# Fitting a minibinder to a methionine-rich face of an SCP2 domain

The site on this bacterial SCP2 domain-containing protein posed an awkward chemical problem. Flexible, greasy methionines lay among a phenylalanine, a leucine, glycines and a few polar side chains, so a binder had to complement a mixed surface with a pliable shape.

Target sequence: MSLEDITTEIRSKAQSMESNGKKVKIDLKDDGVIFIDASTNPPTVSNDDNDADVTLIISEENFEGLMDGSLNPQMAFMMGKLKIDGDMGLALKLGDLFD

Starting binder, 91 residues: MSEPEIFMEAWFERYEKFKKMGKKPKKDVLDLLVMIYIVLLHAPELEKKHPKKVEKVREIFKEVYEEYKDDDDKNVKELLEKIEELLKKLQ

All structures and outcomes here were computed, and none was measured. Each variant was built on the best design so far, called the parent, and compared with it.

## Helix 1 and helix 4

The E3->L, K82->A variant versus the parent: the variant was predicted to bind more weakly. Binder E3 on helix 1 had rested against target M75, and binder K82 on helix 4 against target L92. Alanine may have been too short to reach, but the variant had no reliable pose, and the two mutations could not be separated.

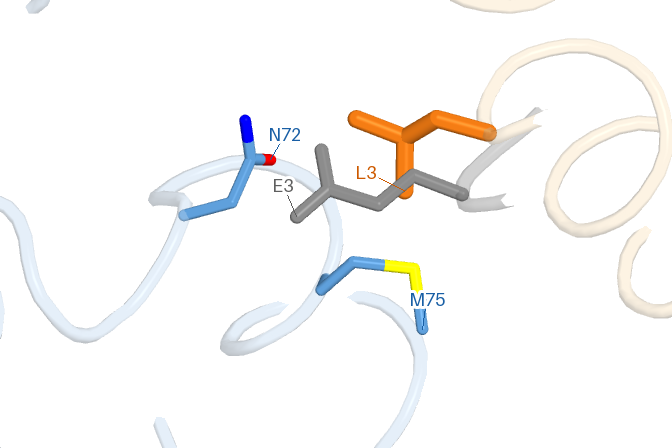
E3->L near target N72 and M75, with the old side chain gray, the new one orange and target residues blue. Throughout, dashed lines are the polar contacts of just the one model drawn; the description keeps to bonds found in a majority of the models.

Relative to the parent, E3->D with F7->I made a poorer predicted binder. The ring of binder F7 had lain across target Q74, M75 and M78. No dependable pose emerged, though both replacements were smaller and plausibly covered less of target M75.

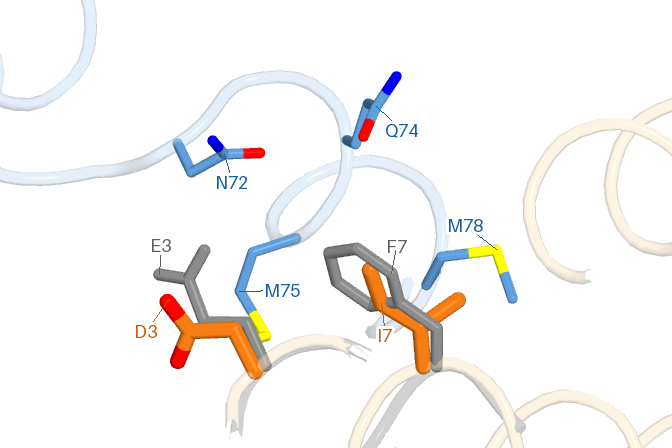
F7->I and E3->D laid onto the parent's pose, with target N72, Q74, M75 and M78.

The K82->F variant was predicted to engage the target more strongly than the parent did. The ring kept the lysine's contact with target L92 and added G89, whose lack of a side chain could leave room for a flat group. Elsewhere, binder N75 gained hydrogen bonds to the backbone of target G86 and M88, binder E78 came near target D87, and binder A10 loosened from target M78. The benefit may therefore have come partly from a resettled interface. This variant became the parent.

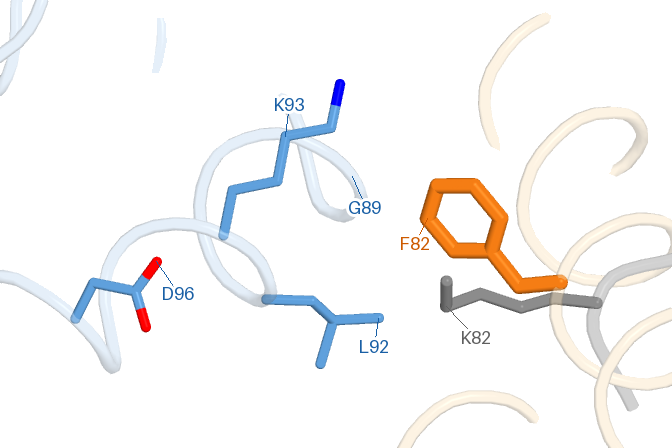
K82->F beside target G89, L92, K93 and D96.

## The hydrophobic center and the target's loop

The predicted affinity of the M35->Q, N75->E variant came out far behind the parent's. Binder M35 on helix 2 had nestled against target F77 and M78, while binder N75 had hydrogen-bonded to the target backbone. The new pose was uncertain, but glutamine brought polarity to a greasy patch, and a glutamate side chain cannot donate hydrogen bonds as asparagine does.

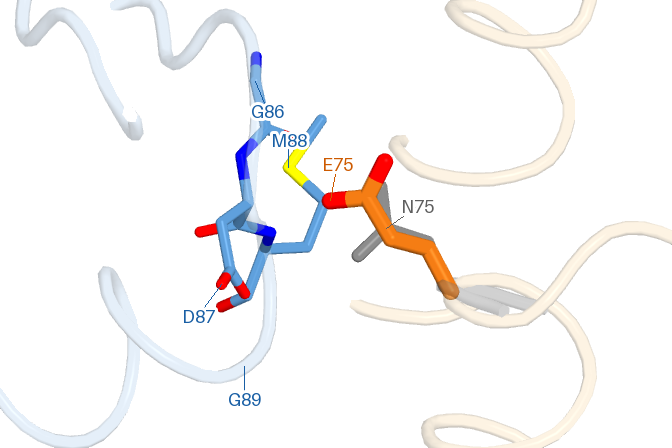
N75->E laid onto the parent's pose, with target G86, D87, M88 and G89.

With W11->I and M35->F, modelled binding suffered badly. Binder W11 had only grazed target M78, whereas binder M35 had pressed against both F77 and M78. A rigid ring may not have fitted where methionine could bend, although the variant could not be placed well enough to tell.

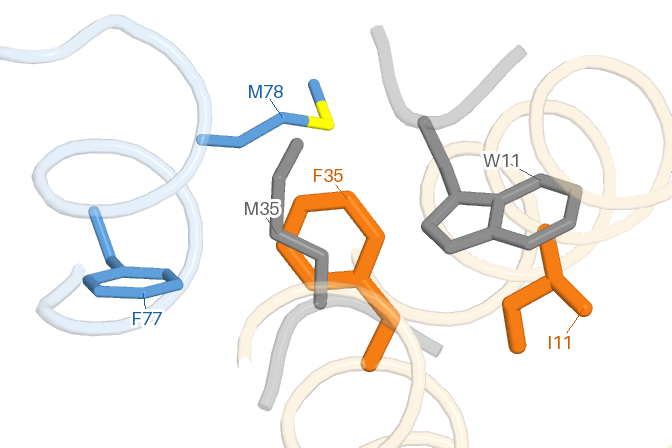
M35->F and W11->I beside target F77 and M78.

The binder bearing K27->Y and L79->F was expected to stick far worse than the parent. Binder K27 on helix 2 had skimmed target I84, and binder L79 on helix 4 had leaned on target M88. Crowding at M88 was one possible cause, with no trustworthy pose to confirm it.

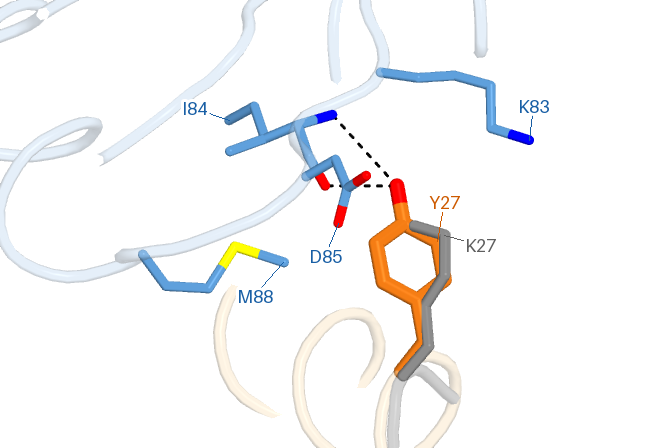
K27->Y near target K83, I84, D85 and M88.

So, E3->D with F7->Y versus the parent: predicted binding was far weaker. The aspartate shortened a side chain that had reached target M75, and the tyrosine added a hydroxyl to the ring covering target Q74, M75 and M78. Burying that hydroxyl could have been costly, but the new contacts were unresolved.

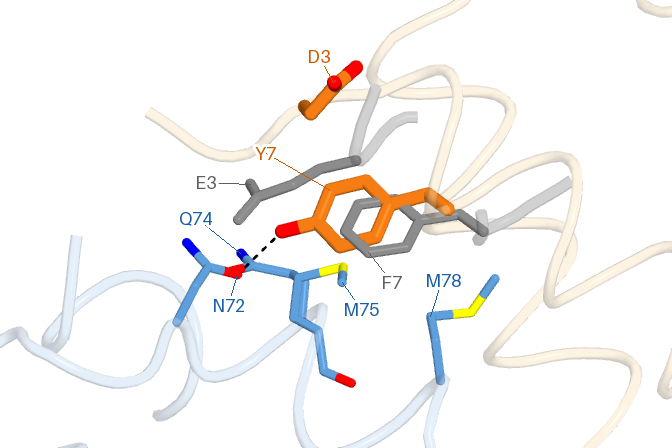
F7->Y and E3->D with target N72, Q74, M75 and M78.

Relative to the parent, W11->F with E78->T made a far better predicted binder. Binder F11 brushed target M78 just as the tryptophan had. The clearer change was on helix 4, where binder E78 had held a negative charge close to target D87, and the neutral threonine only lightly touched target G89. Relief of that repulsion was the likeliest explanation, though neither mutation was tested alone. Both were carried forward.

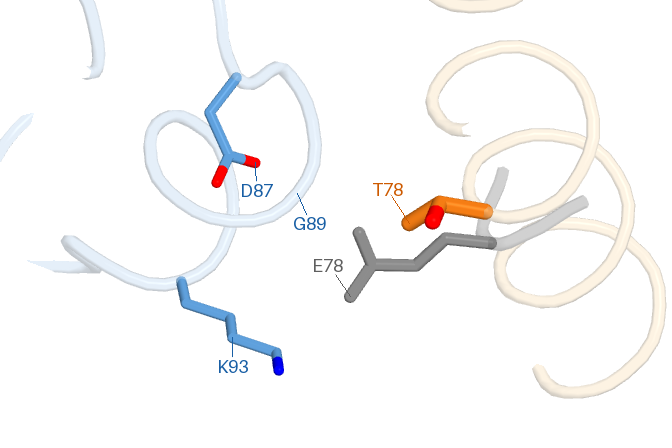
E78->T near target D87, G89 and K93.

## Helix 2 and the patch around target L92

The M35->I, F82->I variant engaged the target far less strongly than the parent in the prediction. Binder I35 kept target M78 but lost F77, and binder I82 kept target L92 but lost G89. Binder I38 also came away from target F77. The shorter, branched side chains apparently thinned the packing in two places.

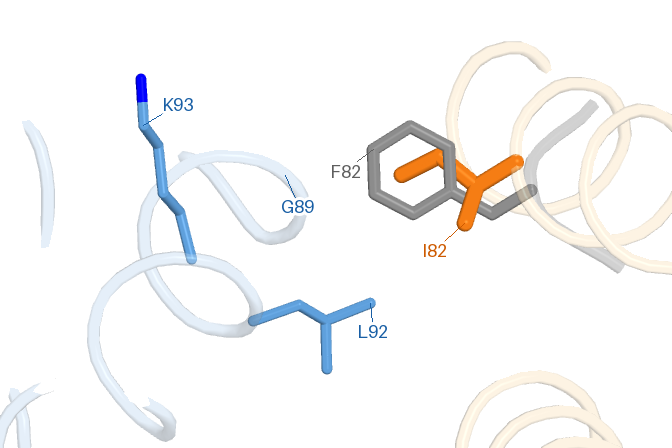
F82->I beside target G89, L92 and K93.

The computed affinity of the A10->E, F82->Y variant came out about even with the parent's. Binder Y82 covered target G89 and L92 as phenylalanine had, suggesting room for a hydroxyl. Binder E10 settled against target M79, which alanine had scarcely reached, without any net gain. The parent was retained.

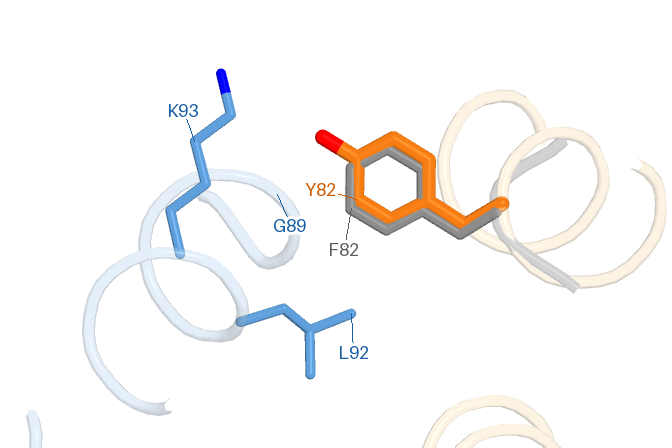
F82->Y beside target G89, L92 and K93.

With V34->L and F82->E, predicted binding was essentially unaffected. Binder L34 met target F77 as valine had, while binder E82 held target L92 but gave up G89. Either the larger leucine compensated or the ring was dispensable in this background. Neither mutation was kept.

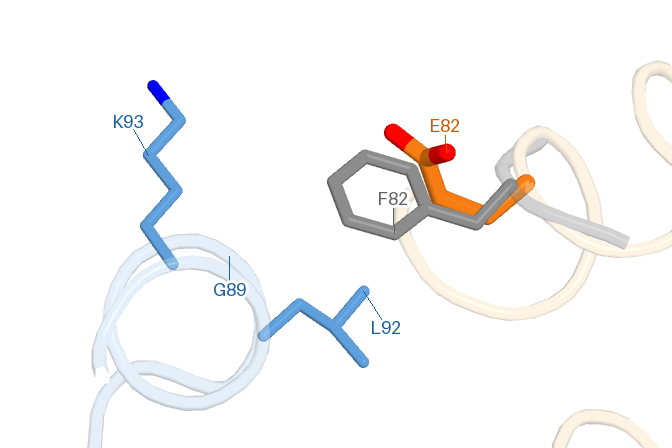
F82->E beside target G89, L92 and K93.

## The rim of the interface

The binder bearing K27->H was expected to stick about as well as the parent. The lysine had made only glancing contact with target I84, and the histidine made no lasting contact, so this position probably contributed little. The parent stayed unchanged.

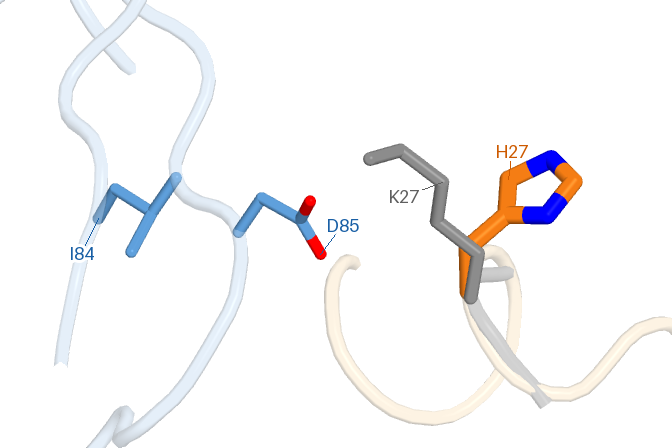
K27->H near target I84 and D85.

The A10->L, M21->E variant versus the parent: the variant was predicted to bind tighter. Binder A10 had hardly reached target M78 and M79, whereas leucine sat against M78, a natural pairing of nonpolar side chains. Binder E3 also gained contact with target N72. Binder position 21, in a loop, had no persistent contact before or after, so leucine seemed the likelier contributor, though an indirect effect of the glutamate remained possible. Both mutations entered the parent.

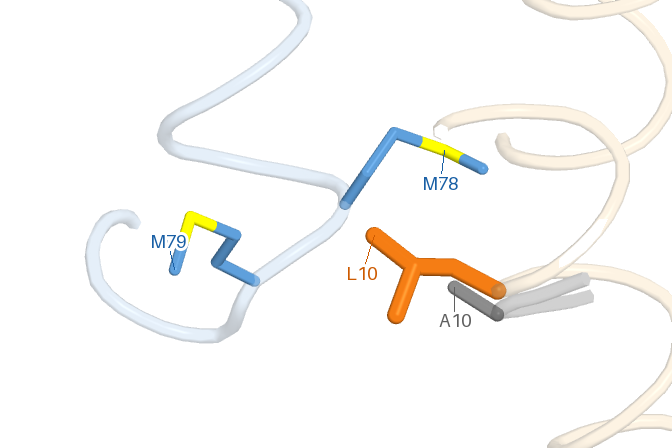
A10->L beside target M78 and M79.

## The hydrogen bonds and the packing beside them

Relative to the parent, N75->S with L79->Y made a far poorer predicted binder. Both original residues had touched target M88, with binder N75 also bonding to the backbone of G86 and M88. Serine may have been too short for those bonds, or tyrosine too bulky, but no reliable pose distinguished these explanations.

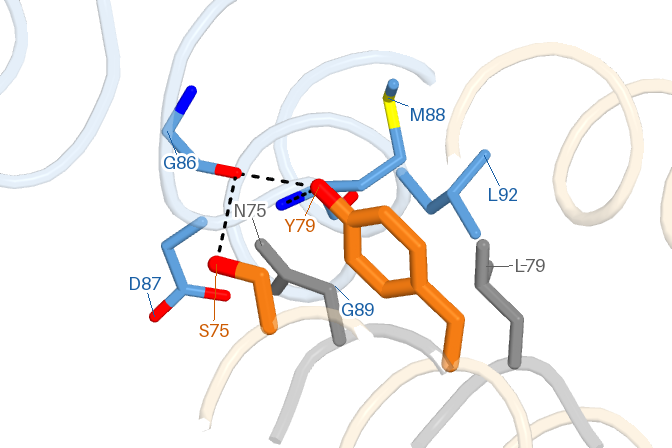
L79->Y and N75->S with target G86, D87, M88, G89 and L92.

The E3->N, L79->Y variant was predicted to engage the target much less strongly than the parent did. Binder E3 had hydrogen-bonded to target N72 and lain against N72 and M75, while binder L79 had met target M88. The variant's placement was unclear. Every aromatic tried at binder position 79 had accompanied a large loss, suggesting limited room, though always alongside another mutation.

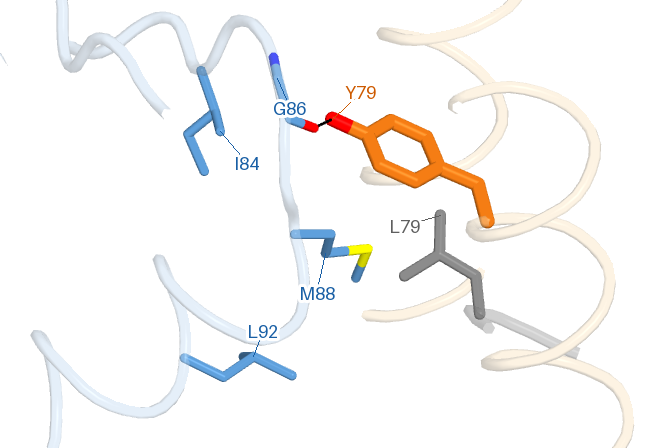
L79->Y among target I84, G86, M88 and L92.

The modelled affinity of the F11->S, H42->N variant came out far behind the parent's. Binder H42 on helix 2 had hydrogen-bonded to target Q74, which the shorter asparagine might not have reached. Binder F11 had only brushed target M78, but could have supported the binder's own fold. Without a settled pose, both ideas remained conjecture.

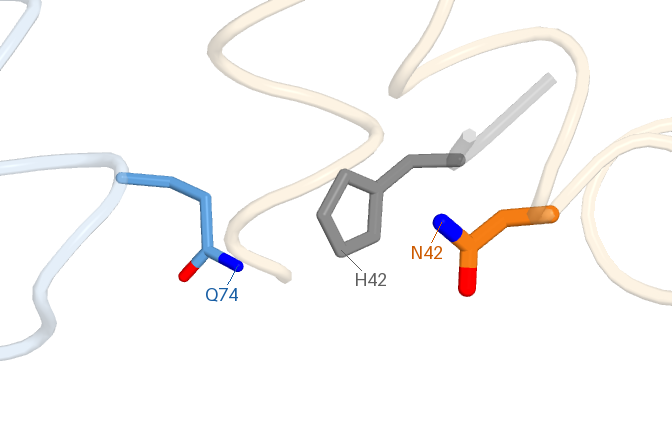
H42->N beside target Q74.

With D31->L and N75->M, predicted binding suffered heavily. Binder D31 on helix 2 had lain against target F77, where leucine looked chemically reasonable. Methionine, however, could not reproduce the hydrogen bonds from binder N75 to target G86 and M88. That was a plausible cause, although the new contacts could not be established.

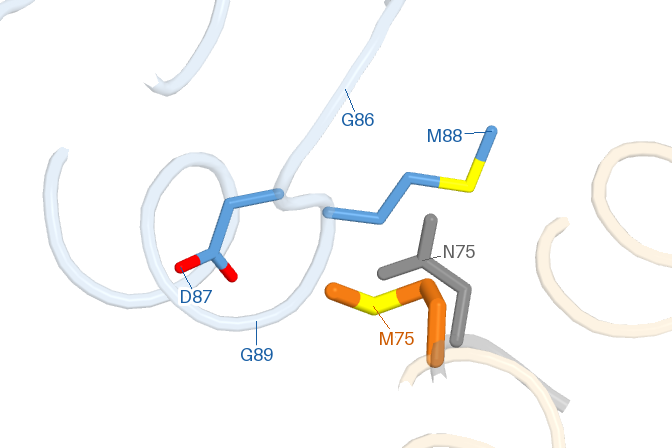
N75->M near target G86, D87, M88 and G89.

The binder bearing N75->I and T78->Y was expected to stick much worse than the parent. Isoleucine removed the amide that had bonded to the target backbone, and tyrosine put a large ring where threonine had just grazed target G89. Either could have disturbed helix 4, and no convincing pose was found.

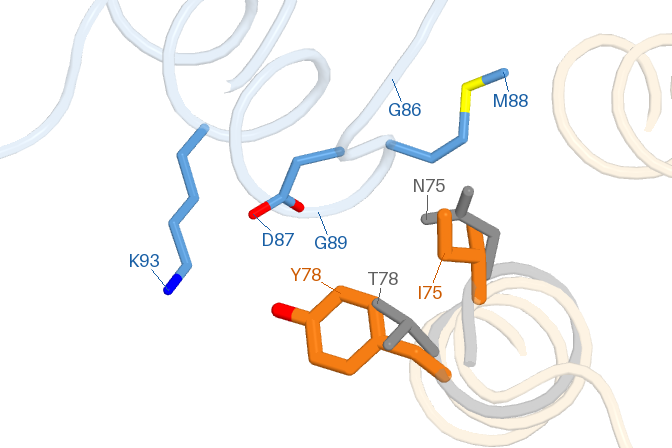
N75->I and T78->Y laid onto the parent's pose, with target G86, D87, M88, G89 and K93.

So, F7->W with M35->G versus the parent: computed binding was far weaker. Binder W7 kept the phenylalanine's partners and added target N72, but binder G35 scarcely reached target F77 and M78. Binder R14 gained contact with F77, while the hydrogen bonds from binder E3 to target N72 and binder H42 to target Q74 disappeared. Glycine probably left a hollow, and the larger ring may have displaced its neighbors.

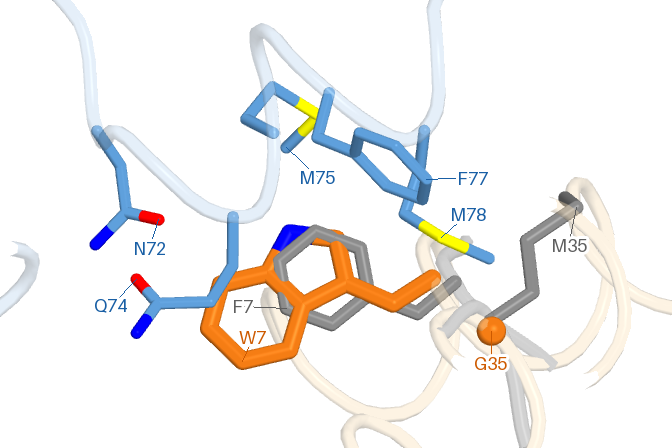
F7->W and M35->G with target N72, Q74, M75, F77 and M78.

## The interface as a whole

The best design was the A10->L, M21->E variant, which also carried K82->F, W11->F and E78->T. It was predicted to bind far better than the start, with a confidently modelled interface.

Final sequence: MSEPEIFMELFFERYEKFKKEGKKPKKDVLDLLVMIYIVLLHAPELEKKHPKKVEKVREIFKEVYEEYKDDDDKNVKTLLEFIEELLKKLQ

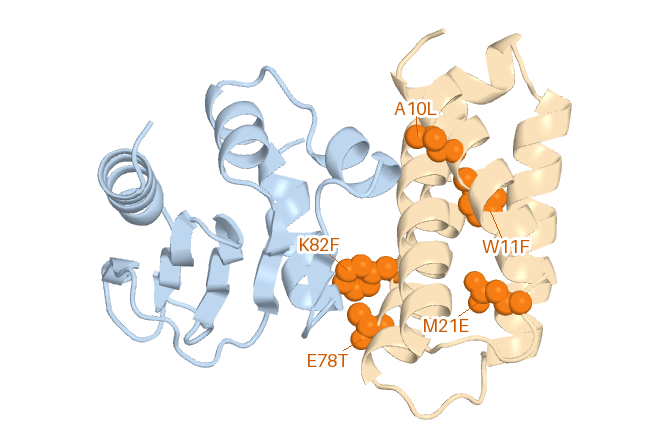
The final complex, with the target pale blue, the binder pale orange and side chains differing from the start as orange spheres.

The predictions favored a close nonpolar cover over target M75, F77 and M78, supplied by binder I6, F7 and L10 on helix 1 and V34, M35 and I38 on helix 2. Binder L30 and L79 covered target M88, and binder Y37 and F82 covered target L92. Phenylalanine beat lysine at position 82, although paired variants carrying tyrosine or glutamate there held level.

Around that packing, the favored design made hydrogen bonds from binder E3 to target N72, from binder H42 to target Q74, and from the amide of binder N75 to the backbone of target G86 and M88. It also had a small, neutral residue at binder position 78.

Since most mutations came in pairs, the warnings were less certain for any single position. The predictions argued against placing negative charge beside target D87, replacing the hydrogen-bonding side chains, putting an aromatic at binder position 79, or trading away binder F7 or the long, flexible M35, even for other hydrophobic residues.